Designing a nanobody against alanine--tRNA ligase

The target is alanine--tRNA ligase from an Acidobacteriota bacterium, possibly a single domain of it.

Target sequence: MDINGIKLIARRVDDISGGDLRNLADELRSKIRSGVVVIGSATDGKVTLLTAVTKDLVDRIPANSLIQKLAPIVGGKGGGKADLAQAGGKDPEKLAEALERAPEALRELLEVAAGRS

Starting nanobody, numbered sequentially along the chain: QVQLVETGGGLVQAGGSLRLSCAASGNSVSFTSWGWYRQAPGKQRELVAAIYGRDFTLYADSVQGRFTISRDNAKNAVYLQMNSLTPEDTAVYFCNANRRKPGDPDGYEEYWGQGTQVTVSS

Structure prediction before any mutation:
Amino acid sequence: MDINGIKLIARRVDDISGGDLRNLADELRSKIRSGVVVIGSATDGKVTLLTAVTKDLVDRIPANSLIQKLAPIVGGKGGGKADLAQAGGKDPEKLAEALERAPEALRELLEVAAGRS
Amino acid sequence: QVQLVETGGGLVQAGGSLRLSCAASGNSVSFTSWGWYRQAPGKQRELVAAIYGRDFTLYADSVQGRFTISRDNAKNAVYLQMNSLTPEDTAVYFCNANRRKPGDPDGYEEYWGQGTQVTVSS
């Protein structure tokens, strides 16, 4: 997916651990070279949501800012660094909605970044 | 006790095919992810292909379209079909599998095979 010239991967991968989700995010960032990764997993009535951003984009699209826009959708709070952030949530039925909102959340961050420069 | 055993490696001419298999020994273990990694002499280990969860697959760019990962849950096994092999595919190939720790959404147990040599001659 391409959002204003920026690659976005927004994918659901149920029933994996948070550690596996981080491994997948690392591999996806390596594969796309430049872009944004939003992935989530629903397991045992809970959800883990993870955002990751390649180094060239972290100043424009901080991963921790992106997780803050998406985590409330799954009933959670998130945090992390500019390159990788994670949230736990209690509403796994909302994971699809959170992933569907990722393009809009990315556009909002890009508008903020454009206004700052 | 879970052990991963790779089979199917060997010597093949360029343009040929091999199918790697990796089976888990041990009772009633359900893995949430499977992977094939490879390491050539003097290089770091790299991901070749992986399955995460039910059906999310990922391939290294260098093998996309030539290799296919698949699994058989009934046999607790993962496979790598390798077509159109080139000498650059020569490496030791390792099977990896992970399972979720019960009751810990962040925890997992990581398992690795001993590796199988694949040699592609020109």

All structures here are computer models, and the binding outcomes drawn from them are predictions, not measurements.

Problem: What does S33G, in the nanobody's CDR1, do to binding?

Solution: Predicted affinity falls sharply. S33 hydrogen bonds to the target's D20, and glycine has no hydroxyl to offer that carboxylate. The variant cannot be placed reliably on the target, which suggests that this bond helps anchor the complex. The starting design remains the incumbent, the best so far.

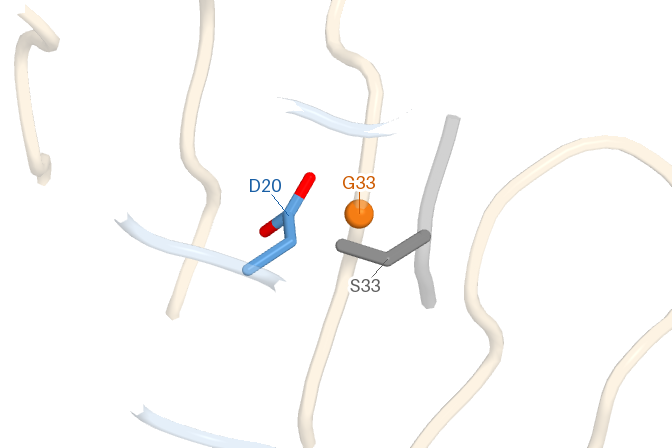
S33G beside target D20, with the old side chain in gray, the new one in orange and target residues in blue. Only one of the repeated predictions is pictured each time, with dashes for its possible hydrogen bonds; some don't hold up in repeat predictions, and the text doesn't count them.

Problem: How do F56I in CDR2 and Y108F in CDR3 fare together?

Solution: They are predicted to impair binding severely, leaving no dependable model of the complex. In the incumbent, F56 rests against target R11, V13 and L24, and Y108 against target G19. Isoleucine may cover the first patch less well than a flat ring, though either change could be responsible.

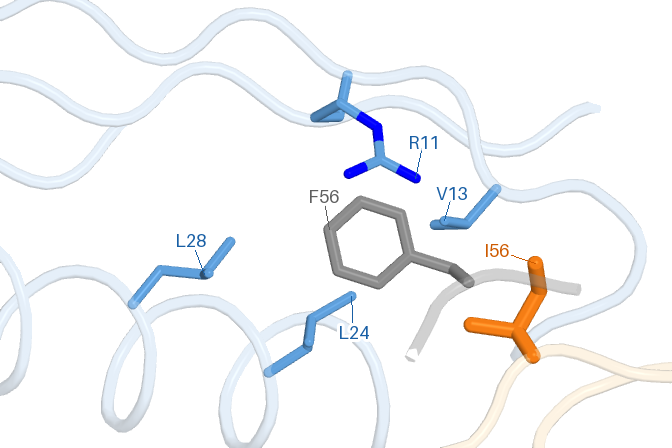
F56I with target R11, V13, L24 and L28.

Problem: What follows from G53H in CDR2 plus N98F in CDR3?

Solution: The design badly underperforms in silico, and its placement is uncertain. G53 grazes target V13, D14 and I16, where a ring may not fit. N98 hydrogen bonds to target D20, which a phenylalanine side chain cannot do.

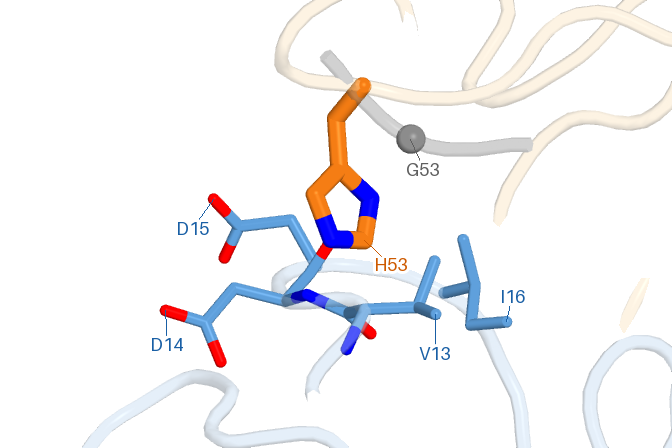
G53H laid onto the incumbent's pose, near target V13, D14, D15 and I16.

Problem: Does pairing L58Y in CDR2 with D106S in CDR3 help or hurt?

Solution: The pair is predicted to be very harmful, and no convincing binding mode emerges. L58 normally nestles against target E27, L28 and K31, while D106 bonds to target Q86 and, backbone to backbone, to G19. Tyrosine could crowd the first site, or serine could fall short of Q86.

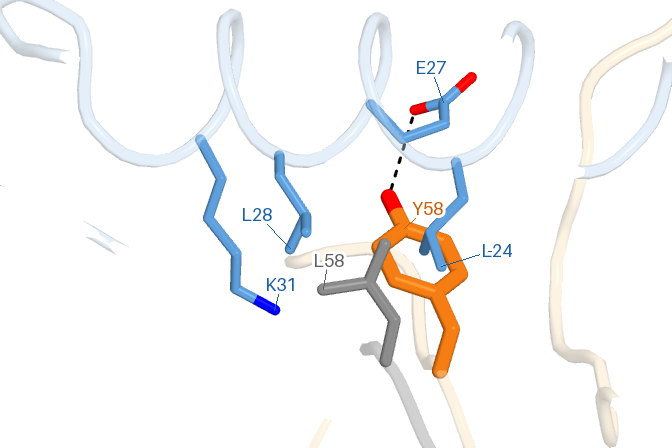
L58Y against target L24, E27, L28 and K31.

Problem: What about Y108H alone, in CDR3?

Solution: It is predicted to be harmless but no improvement, so the incumbent stays. Histidine lies against target G19 as tyrosine does, so either ring seems adequate. Elsewhere, the bond from binder N98 to target D20 disappears without an evident net cost.

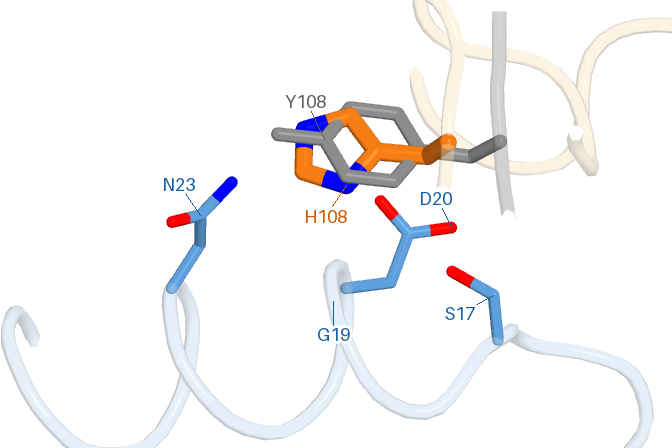
Y108H near target S17, G19, D20 and N23.

Problem: How does the CDR3 change E109Y compare with the incumbent?

Solution: Predicted affinity rises, and E109Y is carried forward. Neither side chain touches the target consistently, so direct contacts do not explain the gain. Binder R100 now leans on target I16, which may reflect an indirect effect on the loop's shape.

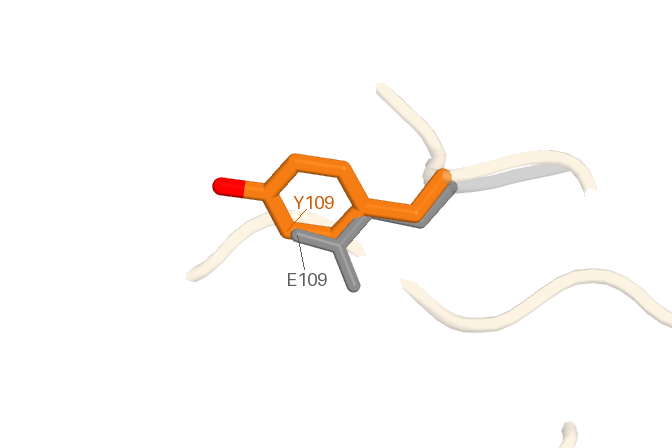
E109Y, with no target residue close enough to draw.

Problem: What is the effect of Y52F in CDR2?

Solution: Predicted affinity holds about level, and tyrosine is kept. Y52 touches target I16 and L24, whereas phenylalanine retains only L24, and binder T32 also loses touch with I16. The hydroxyl appears dispensable as long as the ring remains.

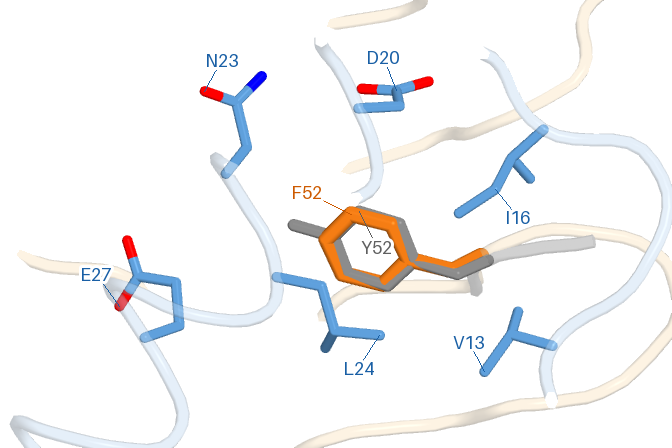
Y52F among target residues including I16, D20 and L24.

Problem: What happens when CDR3 takes both R99A and Y108I?

Solution: This design outperforms in silico and becomes the incumbent. Position 99 has no lasting target contact before or after. Isoleucine still meets target G19 but gives up the hydrogen bond to N23 that Y108 makes in the preceding incumbent. Binder R100 trades its contacts with target I16 and T43 for a bond to the D15 backbone, and binder N98 releases target D20. The loop may sit more comfortably, but these contacts do not clearly explain the gain, and neither change can be credited alone.

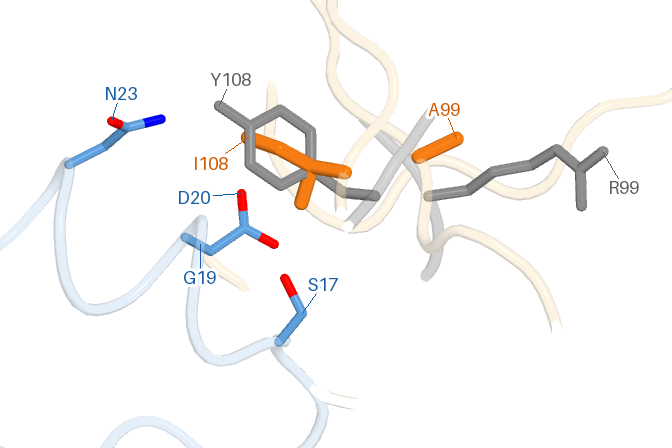
R99A and Y108I, with target S17, G19, D20 and N23.

Problem: What comes of G107D together with the reversal I108Y, both in CDR3?

Solution: They are predicted to diminish binding and are dropped. Tyrosine regains target N23 and binder N98 regains D20, while binder R100 loses the D15 backbone. Aspartate only brushes target S17 and G19, so it may cost the loop glycine's flexibility for little return. Restored hydrogen bonds do not guarantee a better design.

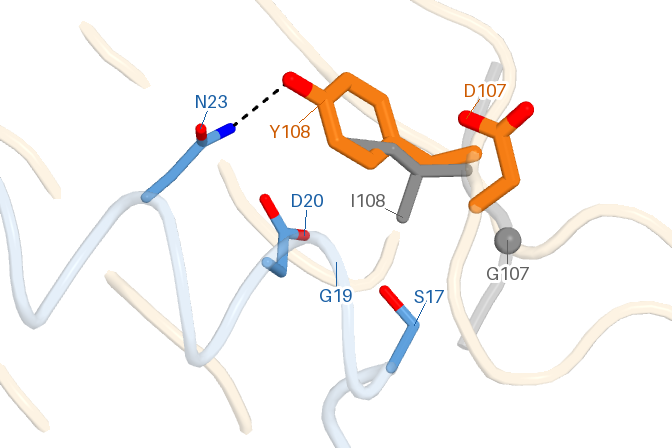
G107D and I108Y beside target S17, G19, D20 and N23.

Problem: How does the design respond to R100H and D106L in CDR3?

Solution: Predicted affinity falls. Histidine loses the arginine's bond to target D15. Leucine touches target G18 but forfeits the bonds to G19 and Q86, and neighboring binder P105 loses its backbone bond to G18. Binder R54 gains a salt bridge and a backbone bond with target D14, and binder N98 bonds to D20 again, apparently too little to offset the loosened loop.

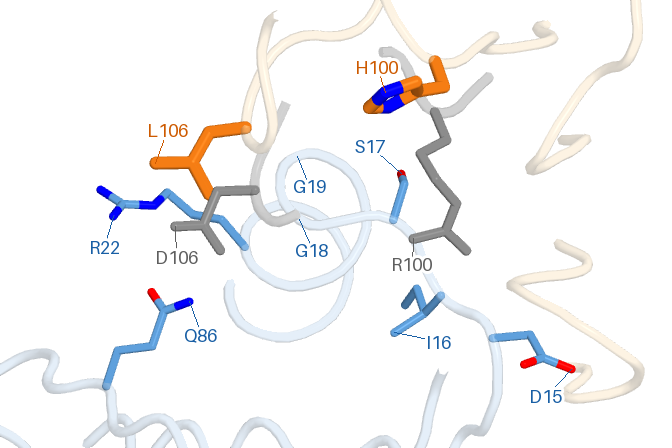
R100H and D106L with target residues including D15, G18, G19 and Q86.

Problem: Where does S33G in CDR1 lead when combined with F56R in CDR2?

Solution: The combination is predicted to diminish binding greatly, with no trustworthy placement on the target. Removing the hydroxyl that meets target D20 already does poorly alone. Putting a positive charge by target R11 and the nonpolar V13 and L24 may add to the damage.

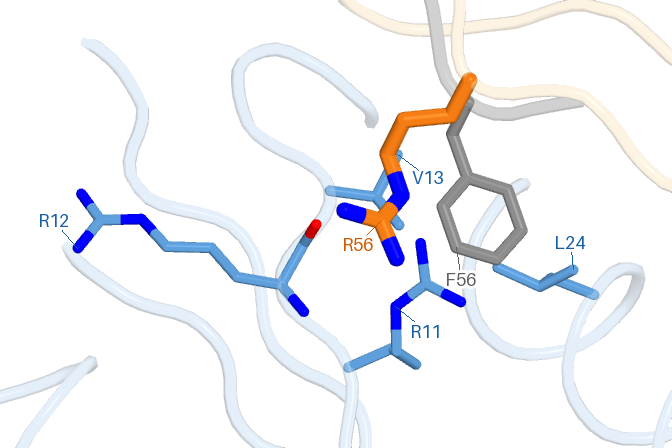
F56R laid onto the incumbent's pose, by target R11, R12, V13 and L24.

Problem: What do the adjacent CDR2 changes Y52R and G53S do?

Solution: Predicted affinity drops steeply, and the nanobody docks differently. Arginine keeps target L24 but loses I16, and serine lacks even glycine's light touch on target V13, D14 and I16. A flexible, charged chain is probably a poor substitute for a ring on this hydrophobic surface, although serine may contribute.

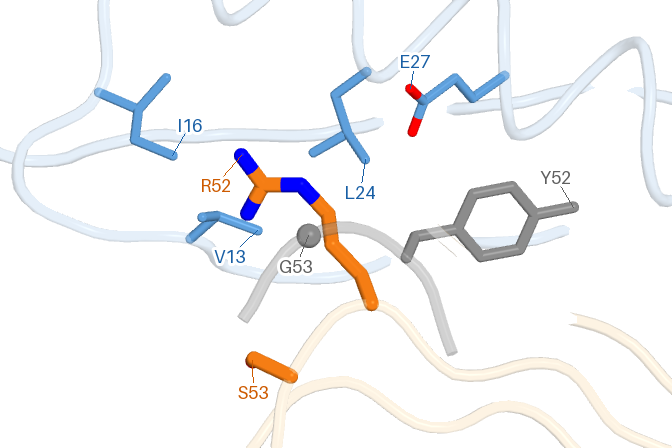
Y52R and G53S near target V13, I16, L24 and E27, with the old binder laid onto the new pose.

Problem: What if CDR1 swaps two neighbors through T32S and S33T?

Solution: The swap is predicted to boost binding, and both changes join the incumbent. Position 32 loses its hydrogen bond to target D20, but T33 keeps its own and also presses against that residue. Binder N98 now bonds to and rests against D20 too, while binder R100 leaves the target's D15 backbone for I16. A snugger fit around D20, aided by threonine's methyl group, is a plausible reason, though the changes are not tested separately.

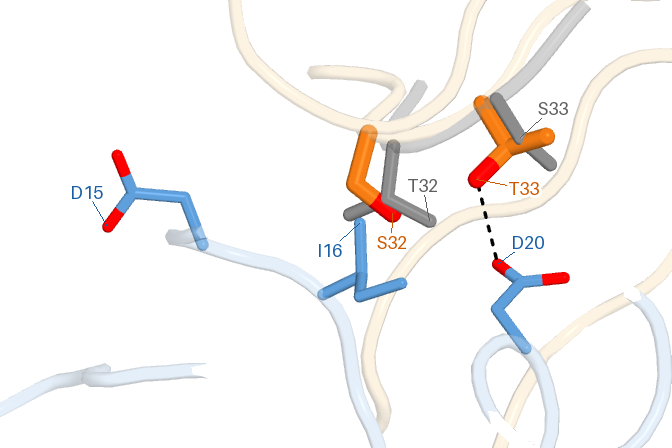
T32S and S33T beside target D15, I16 and D20.

Problem: How do R100L and G107S in CDR3 perform?

Solution: They underperform by a wide margin in silico. In this incumbent, R100 lies along target I16 and T43 and forms a salt bridge with D44, while the G107 backbone bonds to target S17. Leucine contacts only S17, and serine merely skims it. Losing either the charge pair or the backbone bond could account for the result.

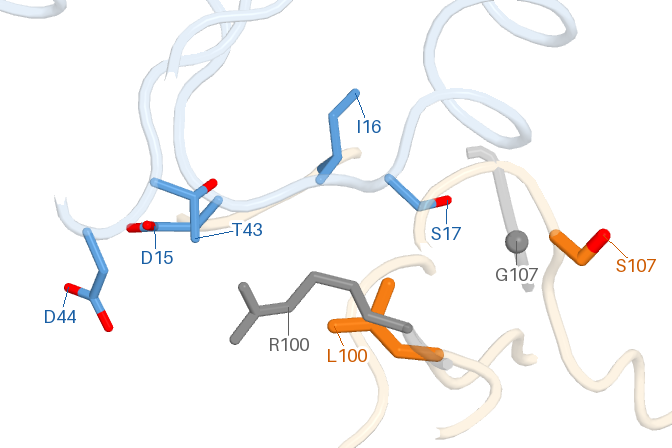
R100L and G107S with target D15, I16, S17, T43 and D44.

Problem: What does Y52P do in CDR2?

Solution: It is predicted to be highly harmful. Proline touches target L24 but not I16, and binder L58 slips off target L28. Its small, rigid ring probably covers too little surface and may distort the backbone.

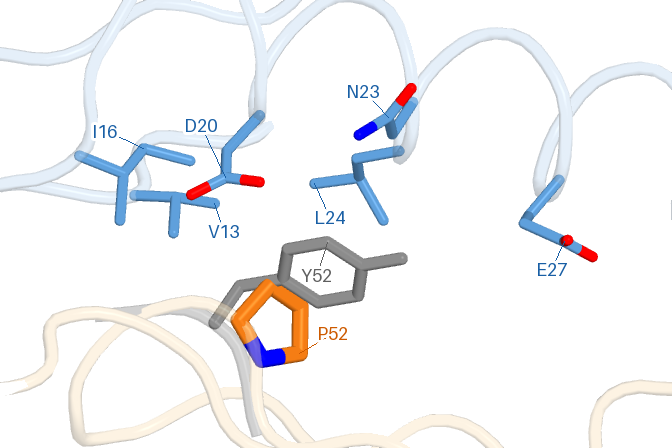
Y52P with target residues including I16, L24 and E27.

Problem: What results from Y52I in CDR2 with G107D in CDR3?

Solution: Predicted affinity plunges, and the nanobody adopts another orientation. Isoleucine meets target L24, E27 and L28, leaving I16, while position 107 loses its bond to target S17. Hydrophobic character alone may not suffice at 52, but G107D could share the blame.

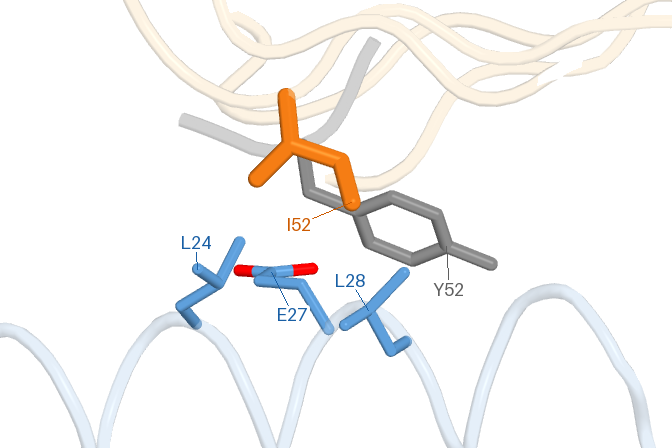
Y52I by target L24, E27 and L28, with the old binder laid onto the new pose.

Problem: How does the CDR2 change Y52R fare by itself?

Solution: It is predicted to impair binding strongly. Arginine keeps target L24 and gains a salt bridge with E27, and binder I108 picks up target D20. However, position 52 leaves I16, binder T33 loses its bond to D20, and binder L58 parts from L28. The new charge pair evidently cannot repay that disruption.

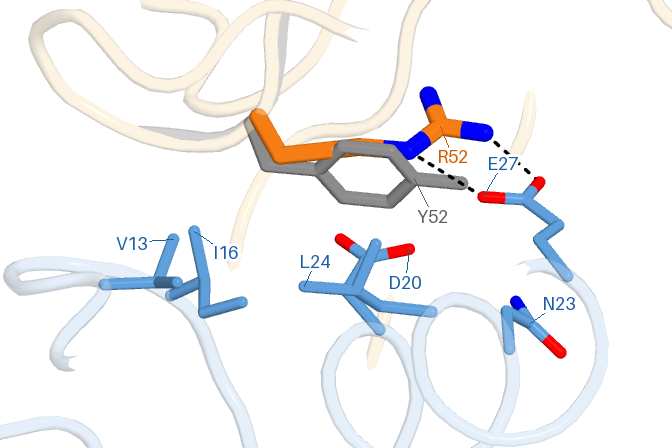
Y52R amid target residues including I16, D20, L24 and E27.

Problem: What is the outcome of S32F in CDR1 with F56W in CDR2?

Solution: The design heavily underperforms in silico and finds no settled position. S32 sits at the edge of target D15, I16 and D20, and F56 already covers target R11, V13 and L24. Both replacements are larger, so crowding at either site is plausible.

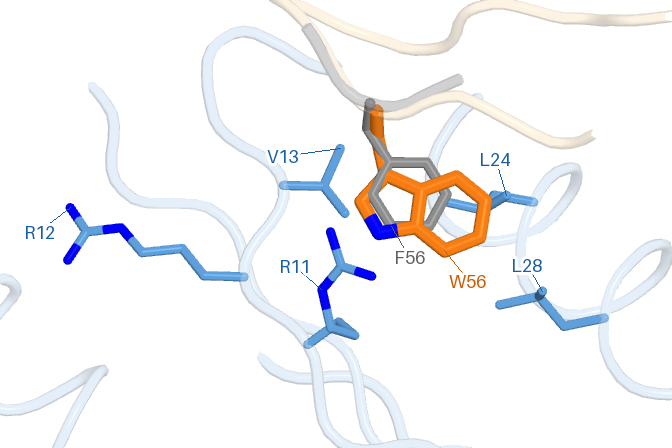
F56W against target R11, R12, V13, L24 and L28.

Problem: What do G53F in CDR2 and I108V in CDR3 bring?

Solution: Predicted affinity falls far, and the complex cannot be modeled with confidence. I108 only grazes target S17, D20 and N23 in the incumbent, so trimming it seems the milder change. A bulky ring where glycine approaches target V13, D14 and I16 is the likelier cause, though unproven.

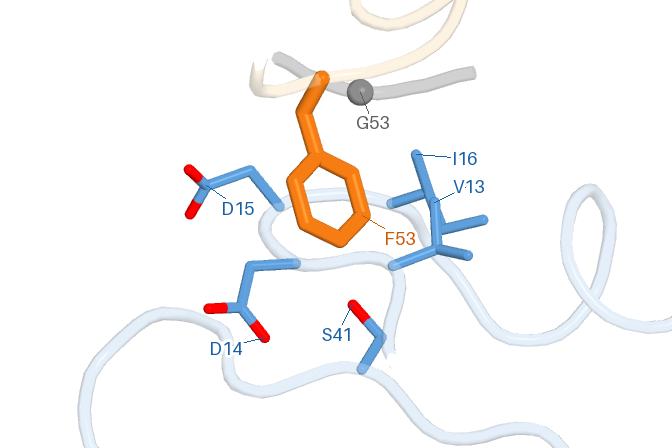
G53F laid onto the incumbent's pose, near target V13, D14, D15, I16 and S41.

The best design overall carries T32S, S33T, R99A, Y108I and E109Y. It far outperforms the starting nanobody in silico, and its interface is modeled with confidence.

Final sequence: QVQLVETGGGLVQAGGSLRLSCAASGNSVSFSTWGWYRQAPGKQRELVAAIYGRDFTLYADSVQGRFTISRDNAKNAVYLQMNSLTPEDTAVYFCNANARKPGDPDGIYEYWGQGTQVTVSS

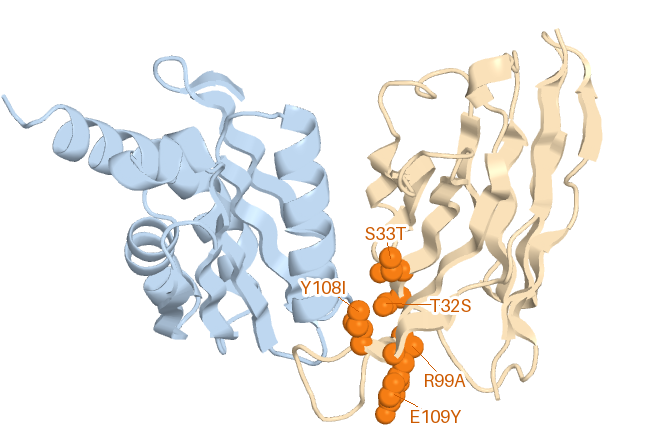
The whole final complex, with the target in pale blue, the binder in pale orange and side chains that differ from the start as orange spheres.

The predictions favor a binder that surrounds target D20 with compact hydrogen-bonding side chains, here T33 and N98, and covers the nearby hydrophobic surface with CDR2. That means an aromatic ring at 52 over target L24 and, with tyrosine, I16; phenylalanine at 56 on target R11, V13 and L24; and leucine at 58 along target E27, L28 and K31. Binder L47, Y59 and D61 add nonpolar contact with target E27 and a backbone bond and salt bridge with K31, although no design varies them.

In CDR3, the models favor a long, positive R100 reaching target D44, and a P105, D106 and G107 stretch whose backbone bonds to target G18, G19 and S17, with D106 also meeting Q86. A99, I108 and Y109 accompany predicted gains despite little direct contact in the final model.

The clearest things to avoid are glycine at 33 and arginine or proline at 52, each predicted to be very harmful alone. Paired changes also argue, less directly, against enlarging G53 or replacing F56, L58, R100, D106 or G107.